# Exploring a nanobody interface with XisI

The target is the bacterial protein XisI.

Target sequence: MEEVSRLRNIIEKVLREHAEFYRAANAQHSDENMVEVVFDREGDHYVLFNIAWEGYQRTHYTVVHLDIIGGKIWIQKDSTEEGVATDLEKYGVPKDKIVLAFKSPALRKYTEYAAA

Starting nanobody, numbered sequentially along the chain: QVQLQESGGGLVQSGGSLRLSCAASRNILMLSVIGWYRQAPGNQRELVASIKLSGDTNYVDSVKGRFTISRDIAENTVYLQMNSLNPEDTAVYYCKGTRRENGDPYDYWGKGTQVTVSS

Structure prediction before any mutation:
Amino acid sequence: MEEVSRLRNIIEKVLREHAEFYRAANAQHSDENMVEVVFDREGDHYVLFNIAWEGYQRTHYTVVHLDIIGGKIWIQKDSTEEGVATDLEKYGVPKDKIVLAFKSPALRKYTEYAAA
Amino acid sequence: QVQLQESGGGLVQSGGSLRLSCAASRNILMLSVIGWYRQAPGNQRELVASIKLSGDTNYVDSVKGRFTISRDIAENTVYLQMNSLNPEDTAVYYCKGTRRENGDPYDYWGKGTQVTVSS
């Protein structure tokens, strides 16, 4: 319970840092170009996304999607350059508490991270 | 799919300047790195300058102090300002962007724009 609460705080801090970075870069079209976070603490779903115009097309692009499942952080999607797992480790999340969920279960055992 | 289109190339005298533009069809914040490469006849394509999403820039030694990479997020465009041009800068200049998806890199190349520096 306190450990899960700590993971939530770390996730939110990491995603807000990325969002702030993208918002600073994206300031020219403020009210229709958005970089936002959605934090669902009750379901433990944490999303960073970017909304923009590309010509006449409205784009909605998920940058990072993290869940907490079984006391571990599941990285469902990660489009960051250096990988969000590295950011989590910098804040003290051990590798055995991180699952690379975008890899098939069979392949996770060949990573440094938890398989489940 | 990201499409990149270069413009601004041409013929310029030694000592002159050109500004290359690379317009992207998708939001350039999707690209973790955007850069300029060049290829002279008979040579391999080489990196000239790059800009990371962070804003960090990198230049090959032969262009430092003469070339500046920059971006305009609102115009969805990356620029290469080329000053003090010399004939050795003559090449086709290509824009390249890289997007990462779950650790996998996806590279996108423009068609190139010719830069010719006469003496």

All structures and binding effects described here are predicted by computer rather than measured in a lab.

## 1. What does L29->G + L53->G do?

Both binder leucines rest against the target's Y22. The candidate is predicted to bind more weakly, and no reliable pose emerges. Glycine probably leaves the aromatic ring uncovered and loosens the binder's loops.

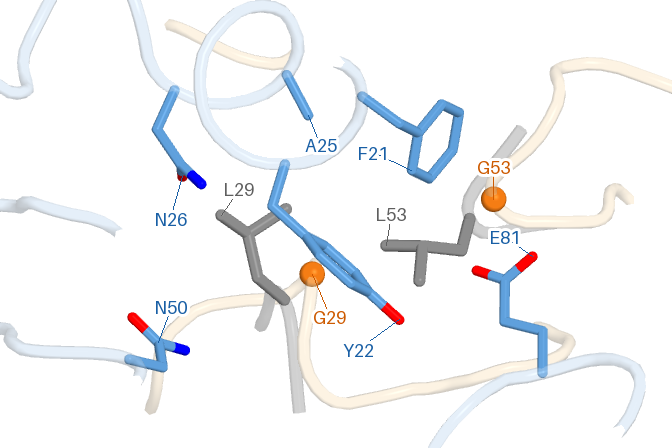
L29->G + L53->G near target Y22 and A25, with old side chains gray, new ones orange and target residues blue. Here and below, any dashes link polar atoms that lie close in one sampled model; the text counts only contacts that most of the models share.

## 2. How does R26->P + V33->T + E101->Q fare?

Binder R26 and E101 form salt bridges with target E54 and K77, respectively. E101 also hydrogen-bonds to target Y61 and S79, while V33 grazes target E81. The modelled interface deteriorates and the pose is uncertain. Losing both charge pairs at once is a plausible cause.

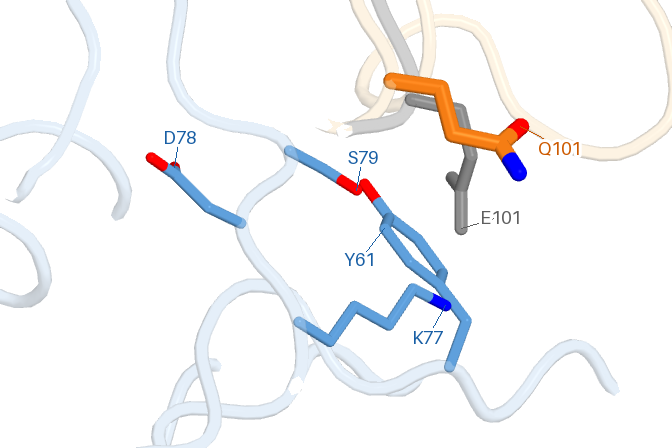
E101->Q with target Y61, K77 and S79.

## 3. What comes of M30->R + R100->W?

Binder M30 lies against target Y61, and R100 forms a salt bridge with target E81. Predicted binding tightens, making this the best design so far.

R30 keeps the Y61 contact, and W100 packs against E81 without a charge pair. Binder L29 gains target A25, though S32 loses its hydrogen bond to E81. Tryptophan's broad ring and arginine's charge may both suit this acidic surface, but their effects cannot be separated.

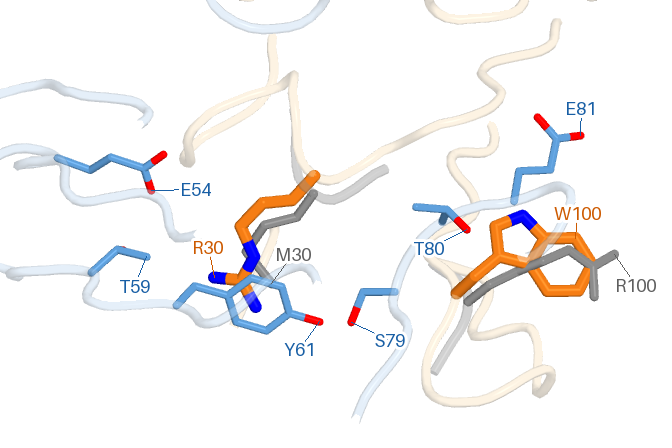
M30->R + R100->W with target E54, Y61 and E81.

## 4. What about L53->E + N102->M?

Binder L53 now touches target F21, Y22 and A25. Binder N102 hydrogen-bonds to the backbone of target D78 and leans on target F102. The candidate is predicted to bind much more weakly, with no dependable pose. Either the charge beside a nonpolar patch or the loss of asparagine's polar side chain could be responsible.

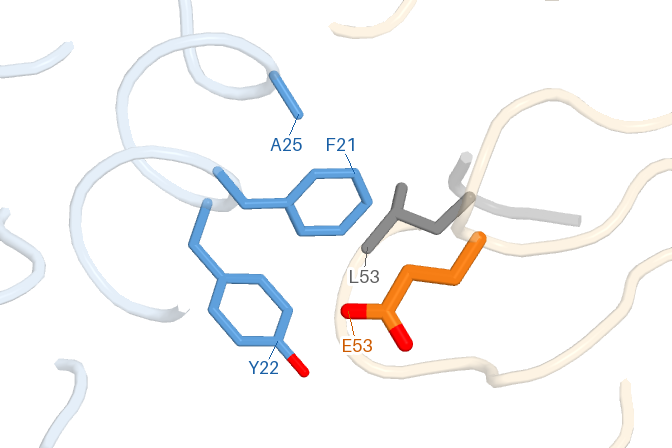
L53->E laid onto the earlier pose, beside target F21, Y22 and A25.

## 5. And V33->L + L53->E?

Binder V33 only brushes target E81, while L53 covers the patch around target Y22. Predicted binding is about the same, so the best design so far stands.

The pose shifts. Binder E53 touches target F21 and makes a backbone hydrogen bond to E81 despite their like charges, and L33 still only brushes E81. Since E53 is tolerated here, suspicion for the previous result falls on N102->M.

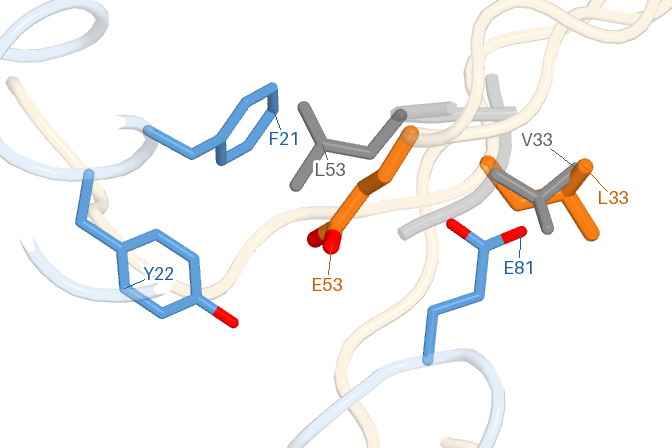
V33->L + L53->E near target F21, Y22 and E81, with the old binder laid onto the new pose.

## 6. Where does R30->Y + L53->P + E101->I lead?

Binder R30 contacts target Y61, L53 covers the Y22 patch, and E101 pairs with target K77. The modelled interface deteriorates sharply, leaving no trustworthy pose. Isoleucine cannot keep the salt bridge and proline may distort CDR2, though no single substitution can be blamed.

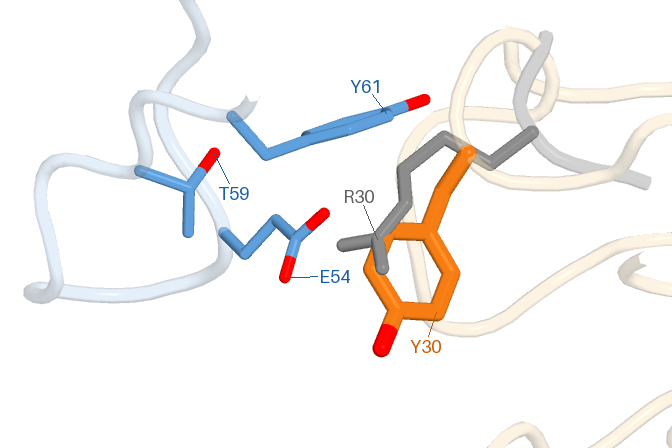
R30->Y with target E54, T59 and Y61.

## 7. What happens with S32->N + V33->R?

Both binder residues hardly reach target E81. This candidate is predicted to bind more tightly and becomes the best design so far.

Both new side chains pack against E81. N32 also hydrogen-bonds to the backbone of target S79, and R33 forms a salt bridge with E81. Elsewhere, binder R30 gains a salt bridge with target E54. Longer polar side chains seem to span a gap to this acidic loop.

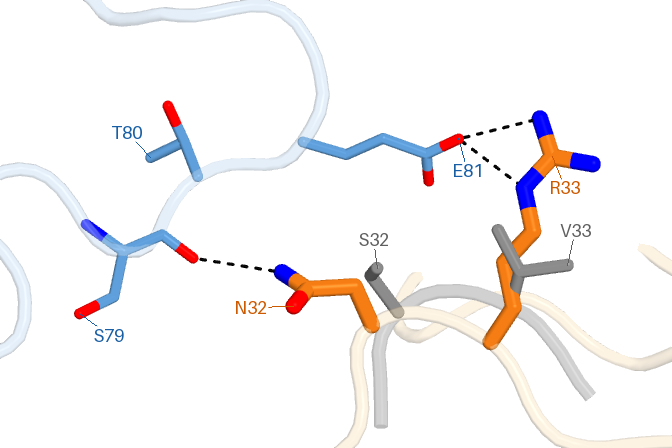
S32->N + V33->R beside target S79, T80 and E81.

## 8. How about L53->I + N102->V?

Binder L53 sits against target Y22, and N102 holds the backbone of target D78. Predicted binding is far weaker, and the pose is unresolved. Isoleucine is the milder change, so valine's inability to make side-chain hydrogen bonds is the likelier problem.

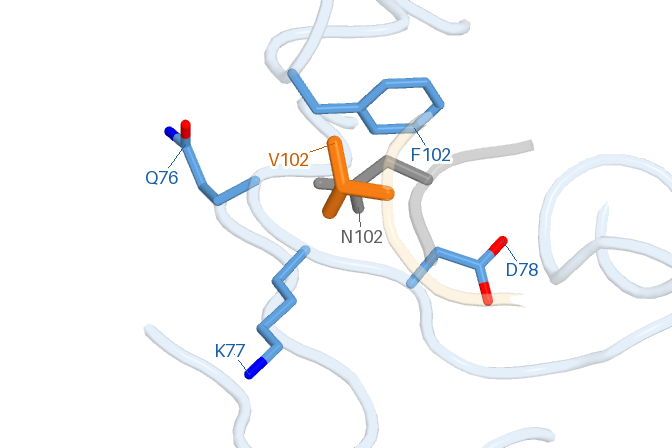
N102->V laid onto the earlier pose, near target K77, D78 and F102.

## 9. What does L29->Q + R30->E change?

Binder L29 skims target Y22 and N26, while R30 pairs with target E54 and touches Y61. The modelled interface deteriorates greatly.

Binder Q29 hydrogen-bonds to the Y22 backbone and E30 to target T59, but both R30's and R26's salt bridges with target E54 disappear. Placing an acid near that glutamate probably costs more than the new bonds return.

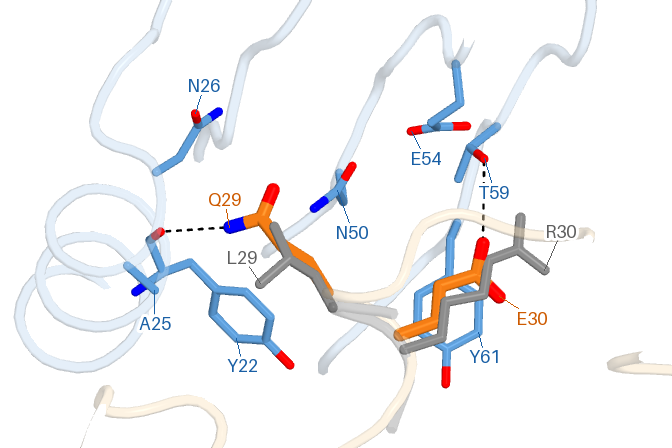
L29->Q + R30->E with target Y22, E54, T59 and Y61.

## 10. What follows from N32->R + S54->I?

Binder N32 contacts target S79 and E81, and binder S54 touches target F21. The candidate is predicted to bind more weakly.

R32 keeps the S79 bond and reaches target Y22, while I54 stays on F21. Binder K52 gains a salt bridge with target E82, but R33 loses its packing against E81. Adjacent arginines may get in each other's way.

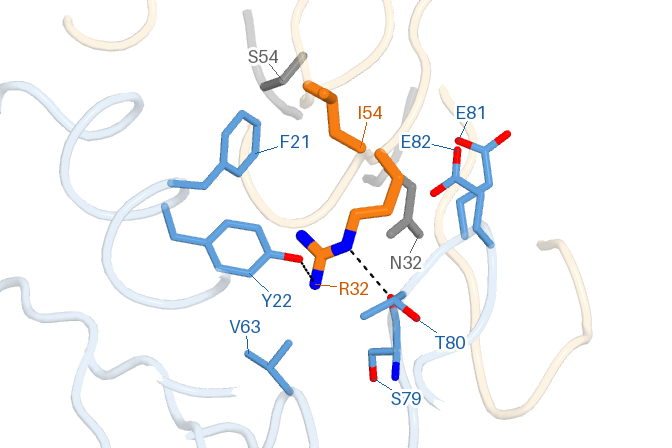
N32->R + S54->I with target F21, Y22, S79 and E81.

## 11. How does N32->S + R33->I + W100->Y turn out?

All three binder residues contact target E81, R33 through a salt bridge, and N32 also bonds to target S79. Predicted binding drops steeply.

Y100 packs against target T80 and E81, but S32 scarcely reaches the target and I33 has no stable contact. Losing the polar grip on this loop is the likely reason.

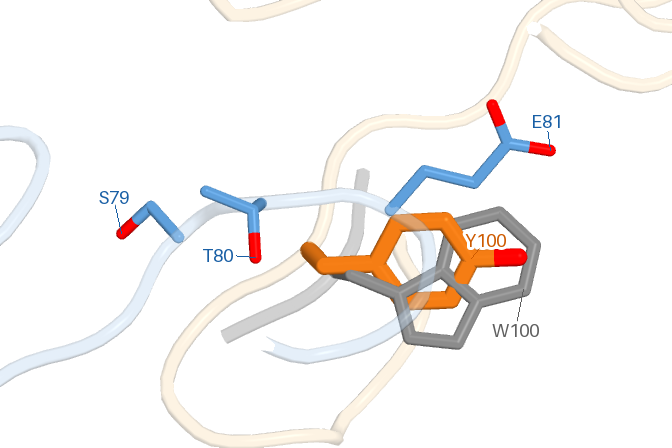
W100->Y beside target S79, T80 and E81.

## 12. What is the effect of S54->E + N102->M?

Binder S54 touches target F21, and N102 bonds to target D78. Here the modelled interface deteriorates markedly.

The new glutamate still touches F21. M102 packs against target K77 and F102 and keeps the backbone-to-backbone bond with D78, but the side-chain bond is gone. Packing may be a poor substitute for it, although the added charge could also contribute.

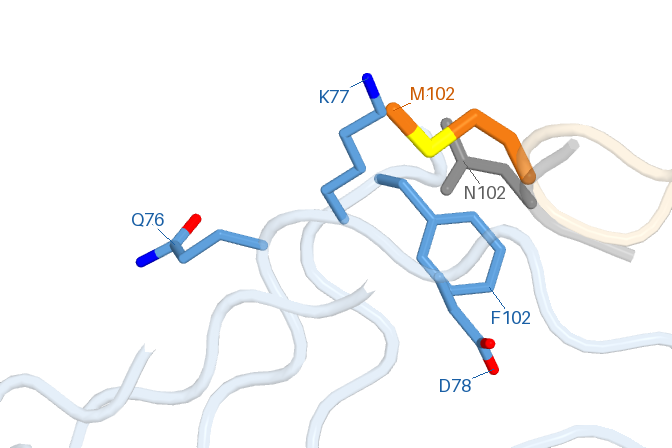
N102->M with target K77, D78 and F102.

## 13. What about R33->I + W100->R?

Binder R33 forms a salt bridge with target E81, and W100 packs against that same glutamate. The candidate is predicted to bind far more weakly.

R100 takes over the salt bridge, while I33 makes no lasting contact. A charge pair with E81 is apparently not enough, and the arrangement of arginine at 33 with tryptophan at 100 seems to matter.

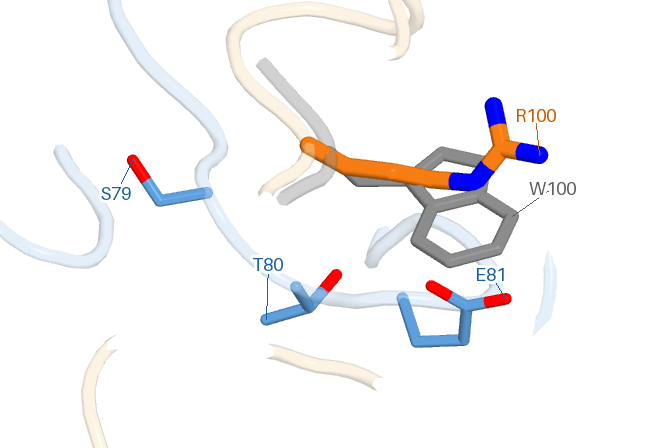
W100->R near target S79, T80 and E81.

## 14. What comes of N27->S + N102->L?

Binder N27 packs against target E54 and bonds to it through the backbone, while N102 holds target D78. Predicted binding weakens greatly, with no convincing pose. Leucine cannot make asparagine's side-chain bond, and serine may offer E54 less surface.

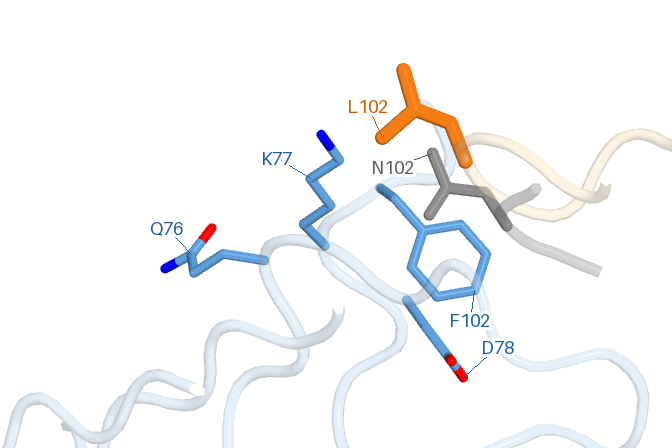
N102->L with target K77, D78 and F102.

## 15. How does L29->G + R30->K + N102->L fare?

Binder L29 lightly touches target Y22 and N26, R30 contacts target E54 and Y61, and N102 bonds to target D78. The modelled interface deteriorates severely and the pose is in doubt. Lysine preserves the charge, so the stronger suspects are a floppier CDR1 and the missing asparagine.

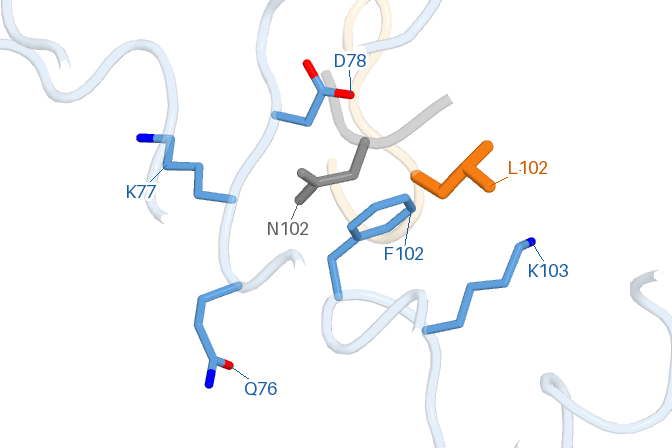
N102->L near target D78, F102 and K103.

## 16. What does R26->L + L53->V + S54->I do?

Binder R26 forms a salt bridge with target E54, while L53 and S54 touch target Y22 and F21, respectively. The candidate is predicted to bind more tightly and is now the best design so far.

L26 packs against target E54 without the salt bridge, V53 stays on Y22, and I54 on F21. Branched nonpolar side chains may fit the aromatic pair well, but the contacts alone do not explain the gain. S54->I also appears in the unfavorable candidate 10, so it cannot take sole credit.

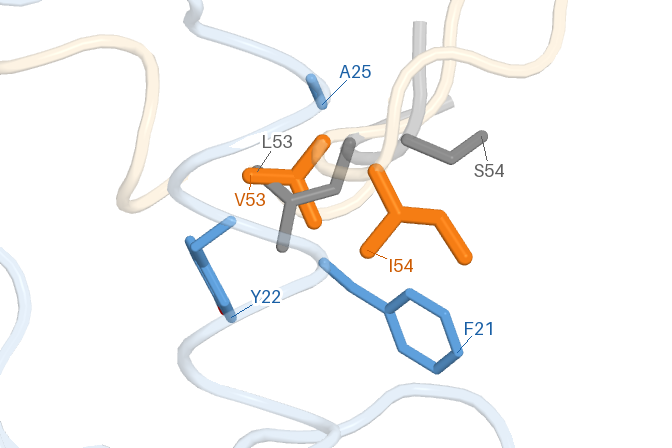
L53->V + S54->I with target F21, Y22 and A25.

## 17. What happens with L29->M + W100->K + N102->L?

Binder L29 grazes target Y22 and several asparagines, W100 lies against target E81, and N102 bonds to target D78. Predicted binding is much weaker.

M29 makes only faint contacts, and K100 hydrogen-bonds along target S79 to E81. L102 touches target K77 and keeps only the backbone-to-backbone bond with D78, while binder N27 loses a hydrogen bond to target N50. The new contacts probably cannot replace the tryptophan ring and the asparagine side chain.

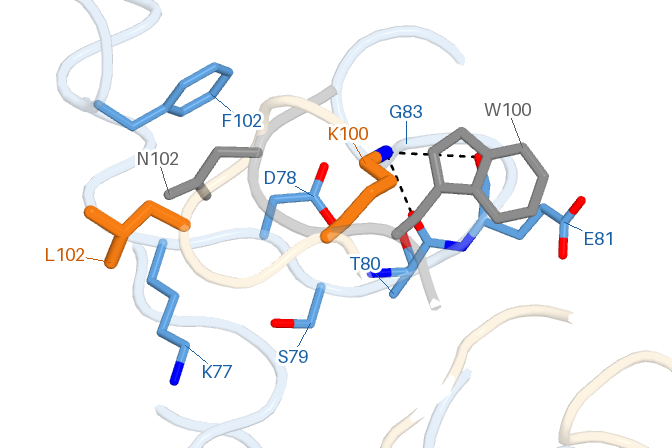
W100->K + N102->L with target K77, D78, S79, T80 and E81.

## What XisI wants from a binder

The best design overall is candidate 16, carrying R26->L + M30->R + S32->N + V33->R + L53->V + S54->I + R100->W. It is predicted to bind far more tightly than the starting nanobody, with moderate confidence in its interface.

Final sequence: QVQLQESGGGLVQSGGSLRLSCAASLNILRLNRIGWYRQAPGNQRELVASIKVIGDTNYVDSVKGRFTISRDIAENTVYLQMNSLNPEDTAVYYCKGTRWENGDPYDYWGKGTQVTVSS

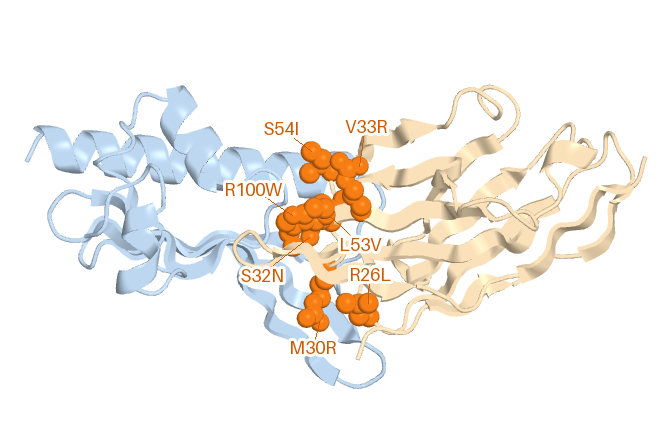
The final complex, with the target pale blue, the binder pale orange and side chains that differ from the start as orange spheres.

The predictions favor positive charge facing the target's glutamates, with binder R30 at E54 and R33 at E81. Beside them, binder N32 bonds to the backbone of target S79, W100 supplies a broad ring against E81, and N27 contacts target N50 and E54. Position 26 can do without its charge. Branched nonpolar residues at binder positions 53 and 54 suit target Y22 and F21, though 53 shows some tolerance.

In CDR3, the predictions favor keeping E101 for target K77 and S79, and N102 for the backbone of target D78. Every candidate with a hydrophobic residue at 102 is predicted to bind much more weakly, although each carries other substitutions too. With the same caveat, the models argue against an acid at binder position 30, isoleucine in place of R33, and glycine or proline at the CDR1 and CDR2 contact positions tried.